Substitutions in a helical minibinder against GrdX

An aspartate flanked by hydrophobic side chains marks the binding site on GrdX, a protein from Bacillota. The site also takes in a serine-rich loop and a helix bearing a lysine and a phenylalanine. The structures and binding effects described here are computational estimates, which only experiments could confirm.

Target sequence: MIITNNNKVHEKYKNDYKIYYKECSFREILLYVRDRVHEGYVLLTHPLSSSIKPNETPYKSVLISDYKKILDYKSLMIIENAIITYDKFKKDKDYTIELTDRIIEDFKIVDLSIIQNALS

Starting binder, 89 residues: MSESEYLVELAVDQMETIRRALLRLLDGGVMSRERIRRLVRYYGRAFDEYIEEIVEEMREEGDEDAEEFEEELEENLDEFEDEIYRRLQ

Predicted complex (target, then binder):
């Protein structure tokens, strides 16, 4: 199952995979994934692998299992630490990275490339 | 594992993940060489800044290995950039 806020990922894979798609923040994707891990779903990709802090890309796609387990502690530790790490460095950044429409589109395409590699 | 080791391992994993993504886009013809060069410069600068933040955190926590971790992170960033630039030749 793919969890994403990236419309390019949704359009590419909506007919091939189970997808949760929502126009929401990067952090809201992390929280949704956390709730799924608490329900017993397993992380298949690292939730911060696309970028943490350096460029603050607004786009995030995460691959989780289609099956549930009795709470996967490895996945739980990974997602909880990811949220802590995201908050630590996003809040501590005192400057704004200039984002243009062209770079924003490139971030969508990079996020799509990352999830494509995970699906291979 | 220590917080320092966690941050280093995560940053290295991020560099590897983004490198593979950029090479896929280049090899698949999805992005021009010029767009890939722009992204490499952007990510390189962003990772440089992130390394400074990570190392500052290590020094504030009193980690005696902060300089070793900085060197490791910088070597991985150099490899990230060099591998992509070789493919842009």
């Amino acid at each position: 199952m793919i969890i994403t806020n990236n419309n390019k990922v949704h359009e590419k894979y909506k007919n091939d995979y189970k997808i949760y798609y929502k126009e929401c923040s990067f952090r809201e994707i992390l929280l949704y994934v956390r709730d799924r891990v608490h329900e017993g779903y397993v992380l298949l990709t690292h939730p911060l692998s696309s970028s943490i802090k350096p460029n603050e890309t607004p786009y995030k796609s995460v691959l989780i299992s289609d099956y549930k387990k009795i709470l996967d502690y490895k996945s739980l530790m990974i997602i909880e630490n990811a949220i802590i790490t995201y908050d630590k460095f996003k809040k501590d950044k005192d400057y704004t990275i200039e984002l243009t429409d062209r770079i924003i589109e490139d971030f969508k395409i990079v996020d799509l490339s990352i999830i494509q590699n995970a699906l291979s | 594992m220590s917080e320092s080791e966690y941050l280093v391992e995560l940053a290295v994993d991020q560099m590897e993940t983004i490198r593979r993504a950029l090479l896929r886009l280049l090899d698949g013809g999805v992005m021009s060489r010029e767009r890939i060069r722009r992204l490499v410069r952007y990510y390189g600068r962003a990772f440089d800044e992130y390394i400074e933040e990570i190392v500052e955190e290590m020094r504030e926590e009193g980690d005696e290995d902060a300089e070793e971790f900085e060197e490791e992170l910088e070597e991985n960033l150099d490899e990230f950039e060099d591998e992509i630039y070789r493919r842009l030749q």

Substitutions are always in the binder, whose first and second helices face the target. Each mutant is made from, and compared with, the best design so far, called the parent.

L25I with E57I is expected to give a stronger binder. In the first helix, I25 keeps leucine's packing against target I109, V110 and S113. In the second, I57 gives up a salt bridge to target K88 and only grazes K88 and F89, while binder E3 now packs against that lysine. The contacts do not clearly explain the gain. Both substitutions are carried forward.

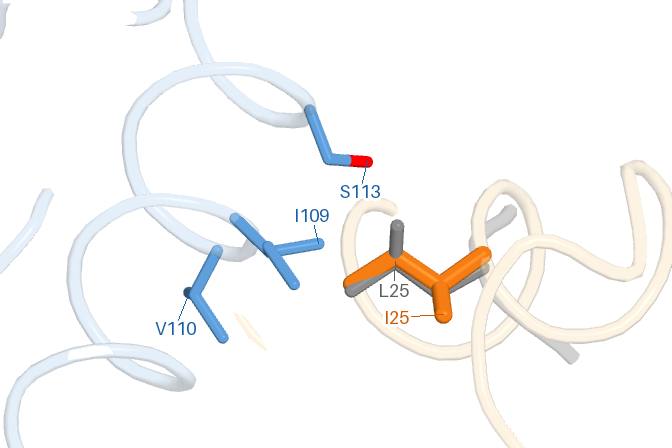
L25I beside target I109, V110 and S113, with the old side chain gray, the new one orange and target residues blue. Each close-up shows one of several predicted models, with close polar atoms joined by dashes; the text follows the consensus of the predictions, so the two can differ.

Y6W, L7A, Q14F and I18W, all in the first helix, have a strongly negative predicted effect. A7 loses target F89, and F14 cannot make glutamine's hydrogen bonds to the target backbone at L48 and S51. W6 trades target T85 for I78, and W18 trades I52 for V110. Three added aromatic side chains may be too bulky for this face.

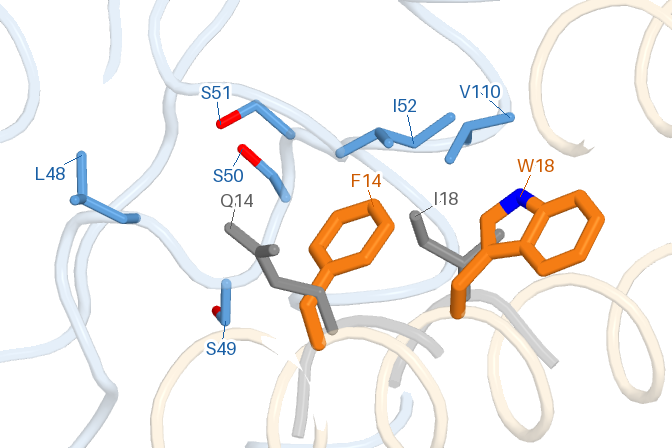
Q14F and I18W with target L48 to I52 and V110.

Q14L with E49W is predicted to be harmless, and the parent stays. L14 loses the hydrogen bonds to the target loop and touches only S49. In the second helix, W49 replaces a salt bridge to target K53 with packing on K53 and F89. Either these polar contacts matter little or the new packing offsets them.

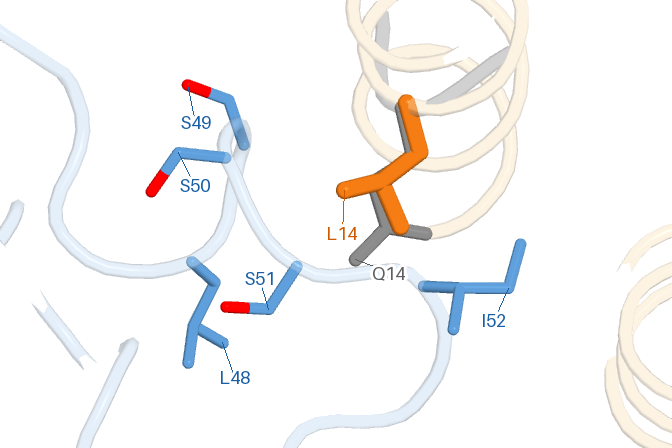
Q14L beside target L48 to I52.

For L39Y and F47I, in the second helix, the predicted effect is neutral. Y39 moves from target D106 to F107 and V110, hydrophobic partners suited to a ring, while I47 still meets target I52. Neither is kept.

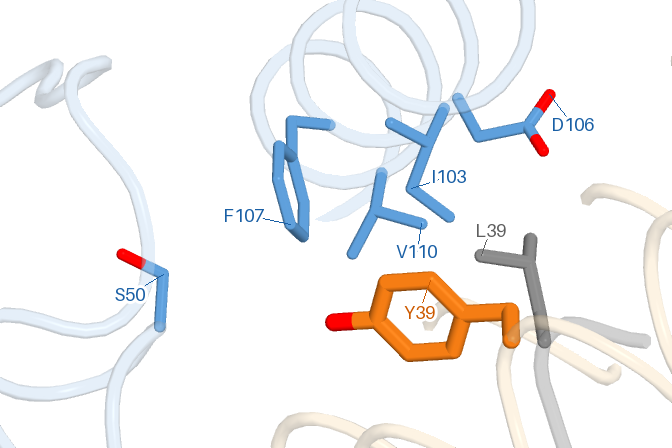
L39Y with target S50, I103, D106, F107 and V110.

The L22Q, F47V mutant is expected to be a weaker binder. L22, in the first helix, only brushes target V110, and Q22 makes no lasting contact. V47 still reaches target I52. These small changes explain little, though a more polar or smaller side chain might weaken the binder's own packing.

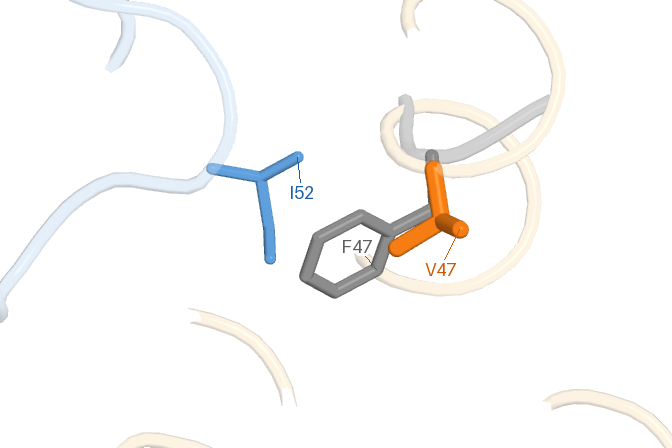
F47V next to target I52.

M31L with E49Q leaves predicted binding about the same. In the loop between the helices, L31 keeps target I109 but loses D106. Q49 barely reaches target K53, again suggesting that this salt bridge is dispensable.

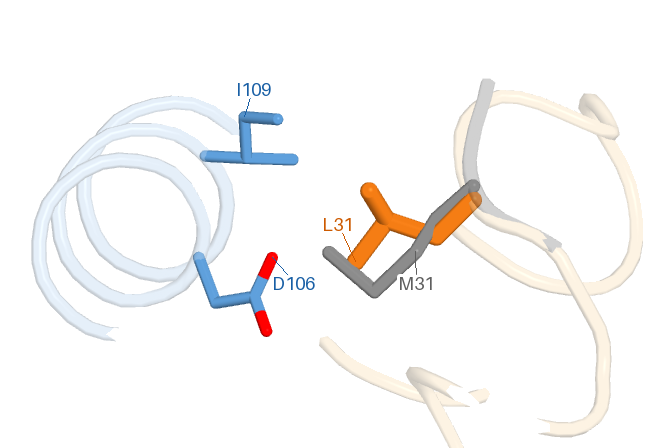
M31L beside target D106 and I109.

Together, L22W, R24K, R38Q and E49K are predicted to be very harmful. In the first helix, K24 loses arginine's hydrogen bond to target N117, and W22 still only skims V110. In the second, Q38 and K49 forfeit salt bridges to target D106 and K53, respectively. K49 may also repel K53, but no single cause is isolated.

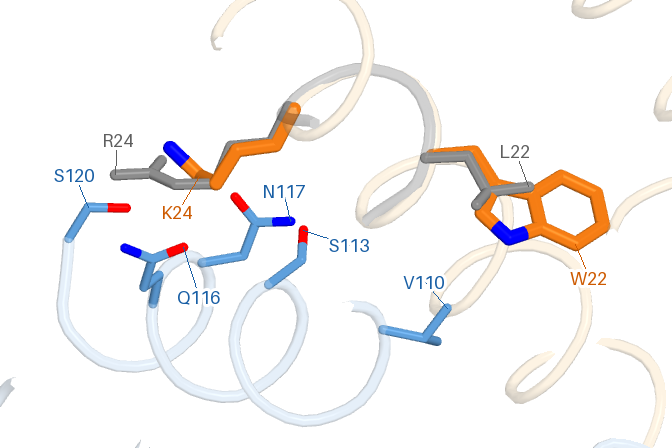
R24K and L22W with target V110, S113, Q116, N117 and S120.

Combining L7F, Q14K, R20Q and A21K in the first helix is expected to give a far weaker binder. No reliable bound arrangement emerges, so the new contacts are unknown. In the parent, L7 meets target F89, Q14 the serine-rich loop, R20 N117, and A21 S113 and I114. Long, charged lysines may fit poorly at the closely packed positions 14 and 21.

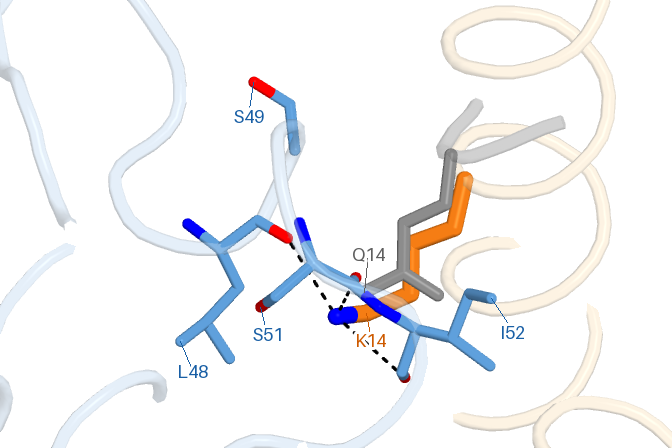
Q14K with target L48, S49, S51 and I52.

E3Y, M31L, F47L and E53Q make no appreciable predicted difference. Y3, early in the first helix, exchanges a salt bridge to target K88 for a hydrogen bond to T85. Q53, in the second, trades its salt bridge to target K53 for a hydrogen bond to D92 and packing on F89. L31 and L47 keep the existing contacts. The new polar contacts may compensate for the old.

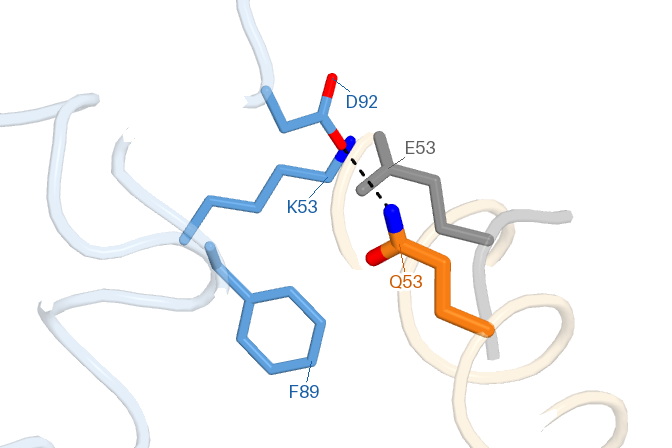
E53Q with target K53, F89 and D92.

The predicted effect of L10V with A46L is negative. The shorter V10, in the first helix, no longer reaches target L48. L46, in the second, keeps target I52 and adds E56. Lost hydrophobic contact or crowding near the loop could be responsible.

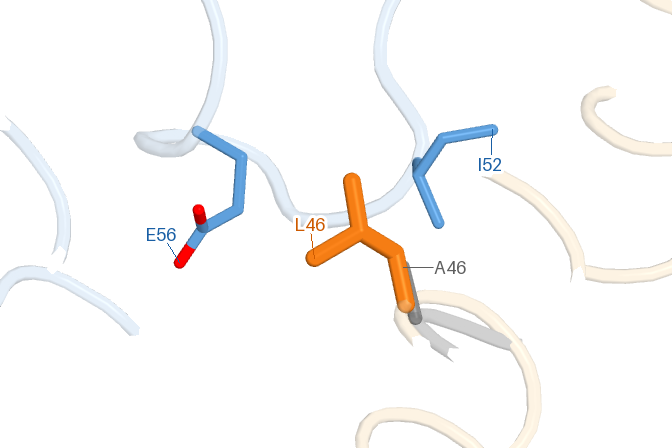
A46L beside target I52 and E56.

With L7Y, D13M, Q14V and M58A, the design is expected to be a stronger binder. Y7 extends leucine's contact with target F89 to T85 and K88. M13, also in the first helix, packs against target H46 and S49, which aspartate scarcely touched. V14 gives up hydrogen bonds but rests on target S51, and binder Y50 gains a hydrogen bond to the backbone of target I52. Position 58 has no steady target contact before or after. Broader packing plausibly explains the gain, though the credit cannot be divided. This mutant becomes the parent.

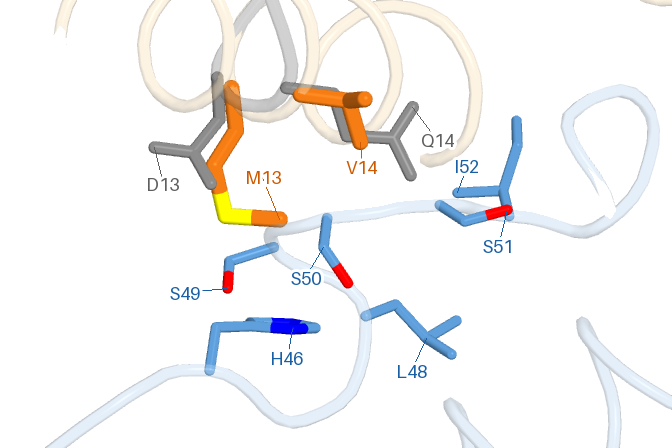
Q14V and D13M with target H46 and L48 to I52.

L10Y, A21E, A46E and Y50N are jointly predicted to be harmful. Y10 leaves target I52 for H46 and L48. In the second helix, E46 gains salt bridges to target K53 and K93, while N50 hydrogen bonds to K53 and E56 instead of S51 and I52. E21 still meets target S113 and I114, but binder R20 loses its bond to N117. The added polar contacts apparently do not repay the disturbance.

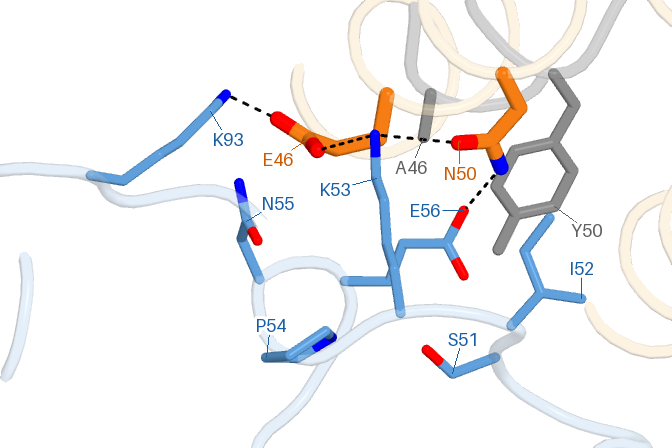
Y50N and A46E with target S51 to E56 and K93.

Y7W with E53V is predicted to be harmless but no better. W7 covers target T85, K88 and F89 as tyrosine does, and V53 keeps glutamate's contact with F89. Binder I57 loses touch with this patch, which seems to accept either large ring at position 7.

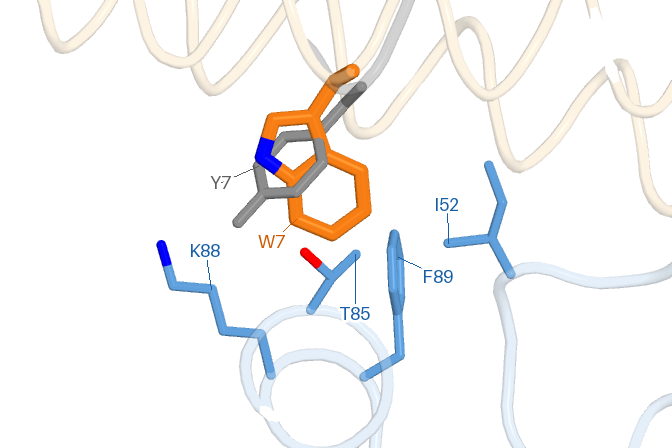
Y7W with target I52, T85, K88 and F89.

The mutant carrying E3I, A21I, R38K and Y50H is expected to bind more weakly. I3 and K38 lose salt bridges to target K88 and D106, respectively. H50 packs on target I52, K53 and F89 but lacks tyrosine's hydrogen bonds. I21 adds target V110 and N117, yet binder R20 and R24 lose contacts nearby, hinting that bulk at position 21 pushes the helices apart.

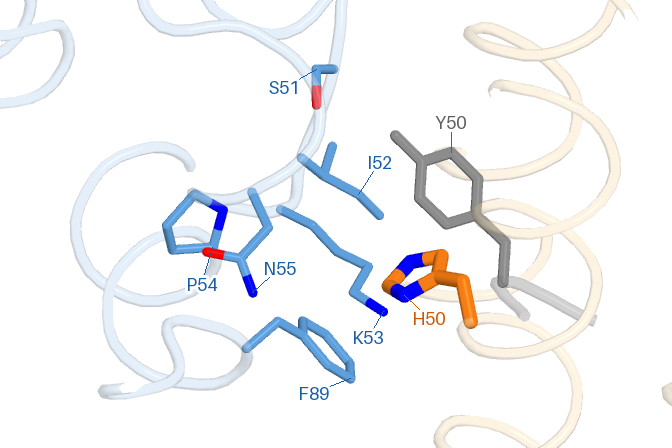
Y50H with target S51 to N55 and F89.

For R35S and L39Q, in the second helix, the predicted effect is strongly negative. The complex can no longer be modelled with confidence. In the parent, R35 forms a salt bridge with target D106, and L39 packs on D106, F107 and V110. Serine cannot supply that charge and glutamine is a poor partner for a hydrophobic patch, so either loss may matter.

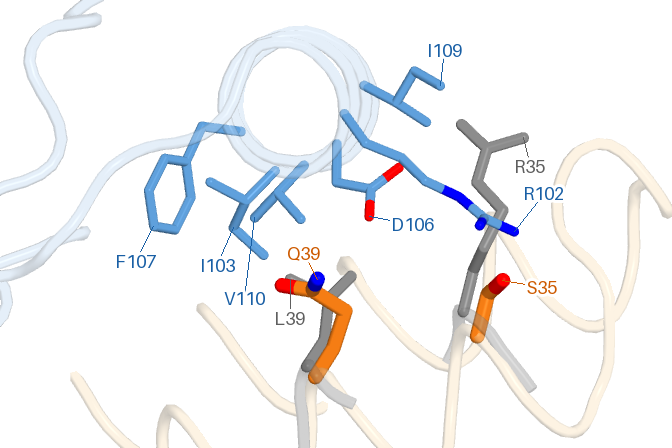
L39Q and R35S, laid onto the parent's pose, with target R102, I103, D106, F107, I109 and V110.

R38L with Y42F, also in the second helix, has a neutral predicted effect. L38 gives up target I103 and the salt bridge to D106, but also removes a positive charge near R102. F42 keeps target F107 and adds E56 and I97. With binder R35 still present, R38 appears replaceable.

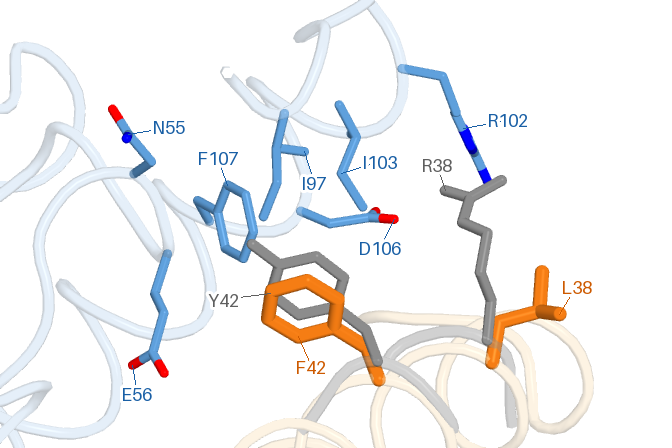
Y42F and R38L with target N55, E56, I97, R102, I103, D106 and F107.

L10Y, M13Y, R24N and R38E are predicted to be harmful in combination. Y10 leaves target I52 and T85 and hydrogen bonds to the loop backbone, while binder V14 and I18 lose their loop contacts, perhaps through crowding. Y13 keeps methionine's partners. N24 holds target N117 but loses S113 and Q116. E38 pairs with target R102 instead of D106, where it may now be repelled.

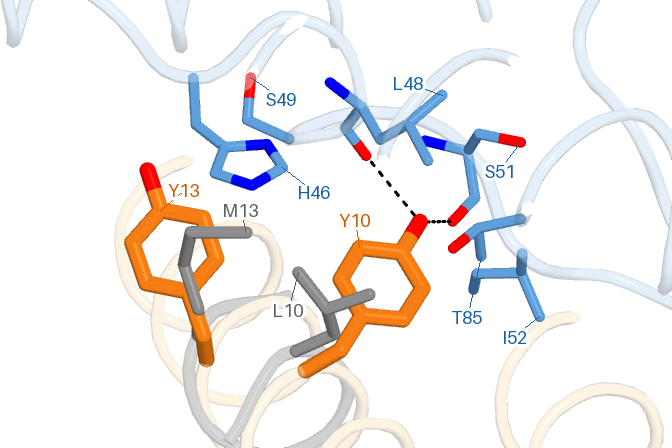
L10Y and M13Y with target H46, L48, S49, S51, I52 and T85.

The best design overall carries L7Y, D13M, Q14V, L25I, E57I and M58A. It is expected to be a stronger binder than the starting design, and its interface is modelled with confidence.

Final binder: MSESEYYVELAVMVMETIRRALLRILDGGVMSRERIRRLVRYYGRAFDEYIEEIVEIAREEGDEDAEEFEEELEENLDEFEDEIYRRLQ

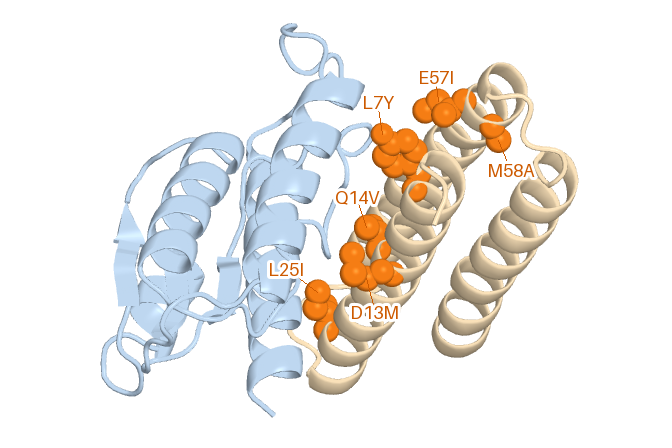
The final complex, with the target pale blue, the binder pale orange and side chains that differ from the start as orange spheres.

The predictions favor a largely hydrophobic binder face with a few polar anchors, although every substitution was tested in combination. Target T85, K88 and F89 suit a large aromatic at binder position 7. The serine-rich loop and its surroundings suit moderate nonpolar side chains such as L10, M13 and V14, with binder Y50 supplying hydrogen bonds. Along the target helix from D106 to N117, the predictions favor arginine at binder positions 35 and 24, hydrophobic residues at 25, 31 and 39, and a small alanine at 21.

They disfavor enlarging binder A21 or A46, replacing L10, L22, R24 or Y50, crowding the first helix with aromatics, and removing R35 and L39 together. Salt bridges from binder positions 3, 38, 49, 53 and 57 can each be lost without a net predicted penalty in at least one mutant, and extra contacts alone do not ensure a predicted gain.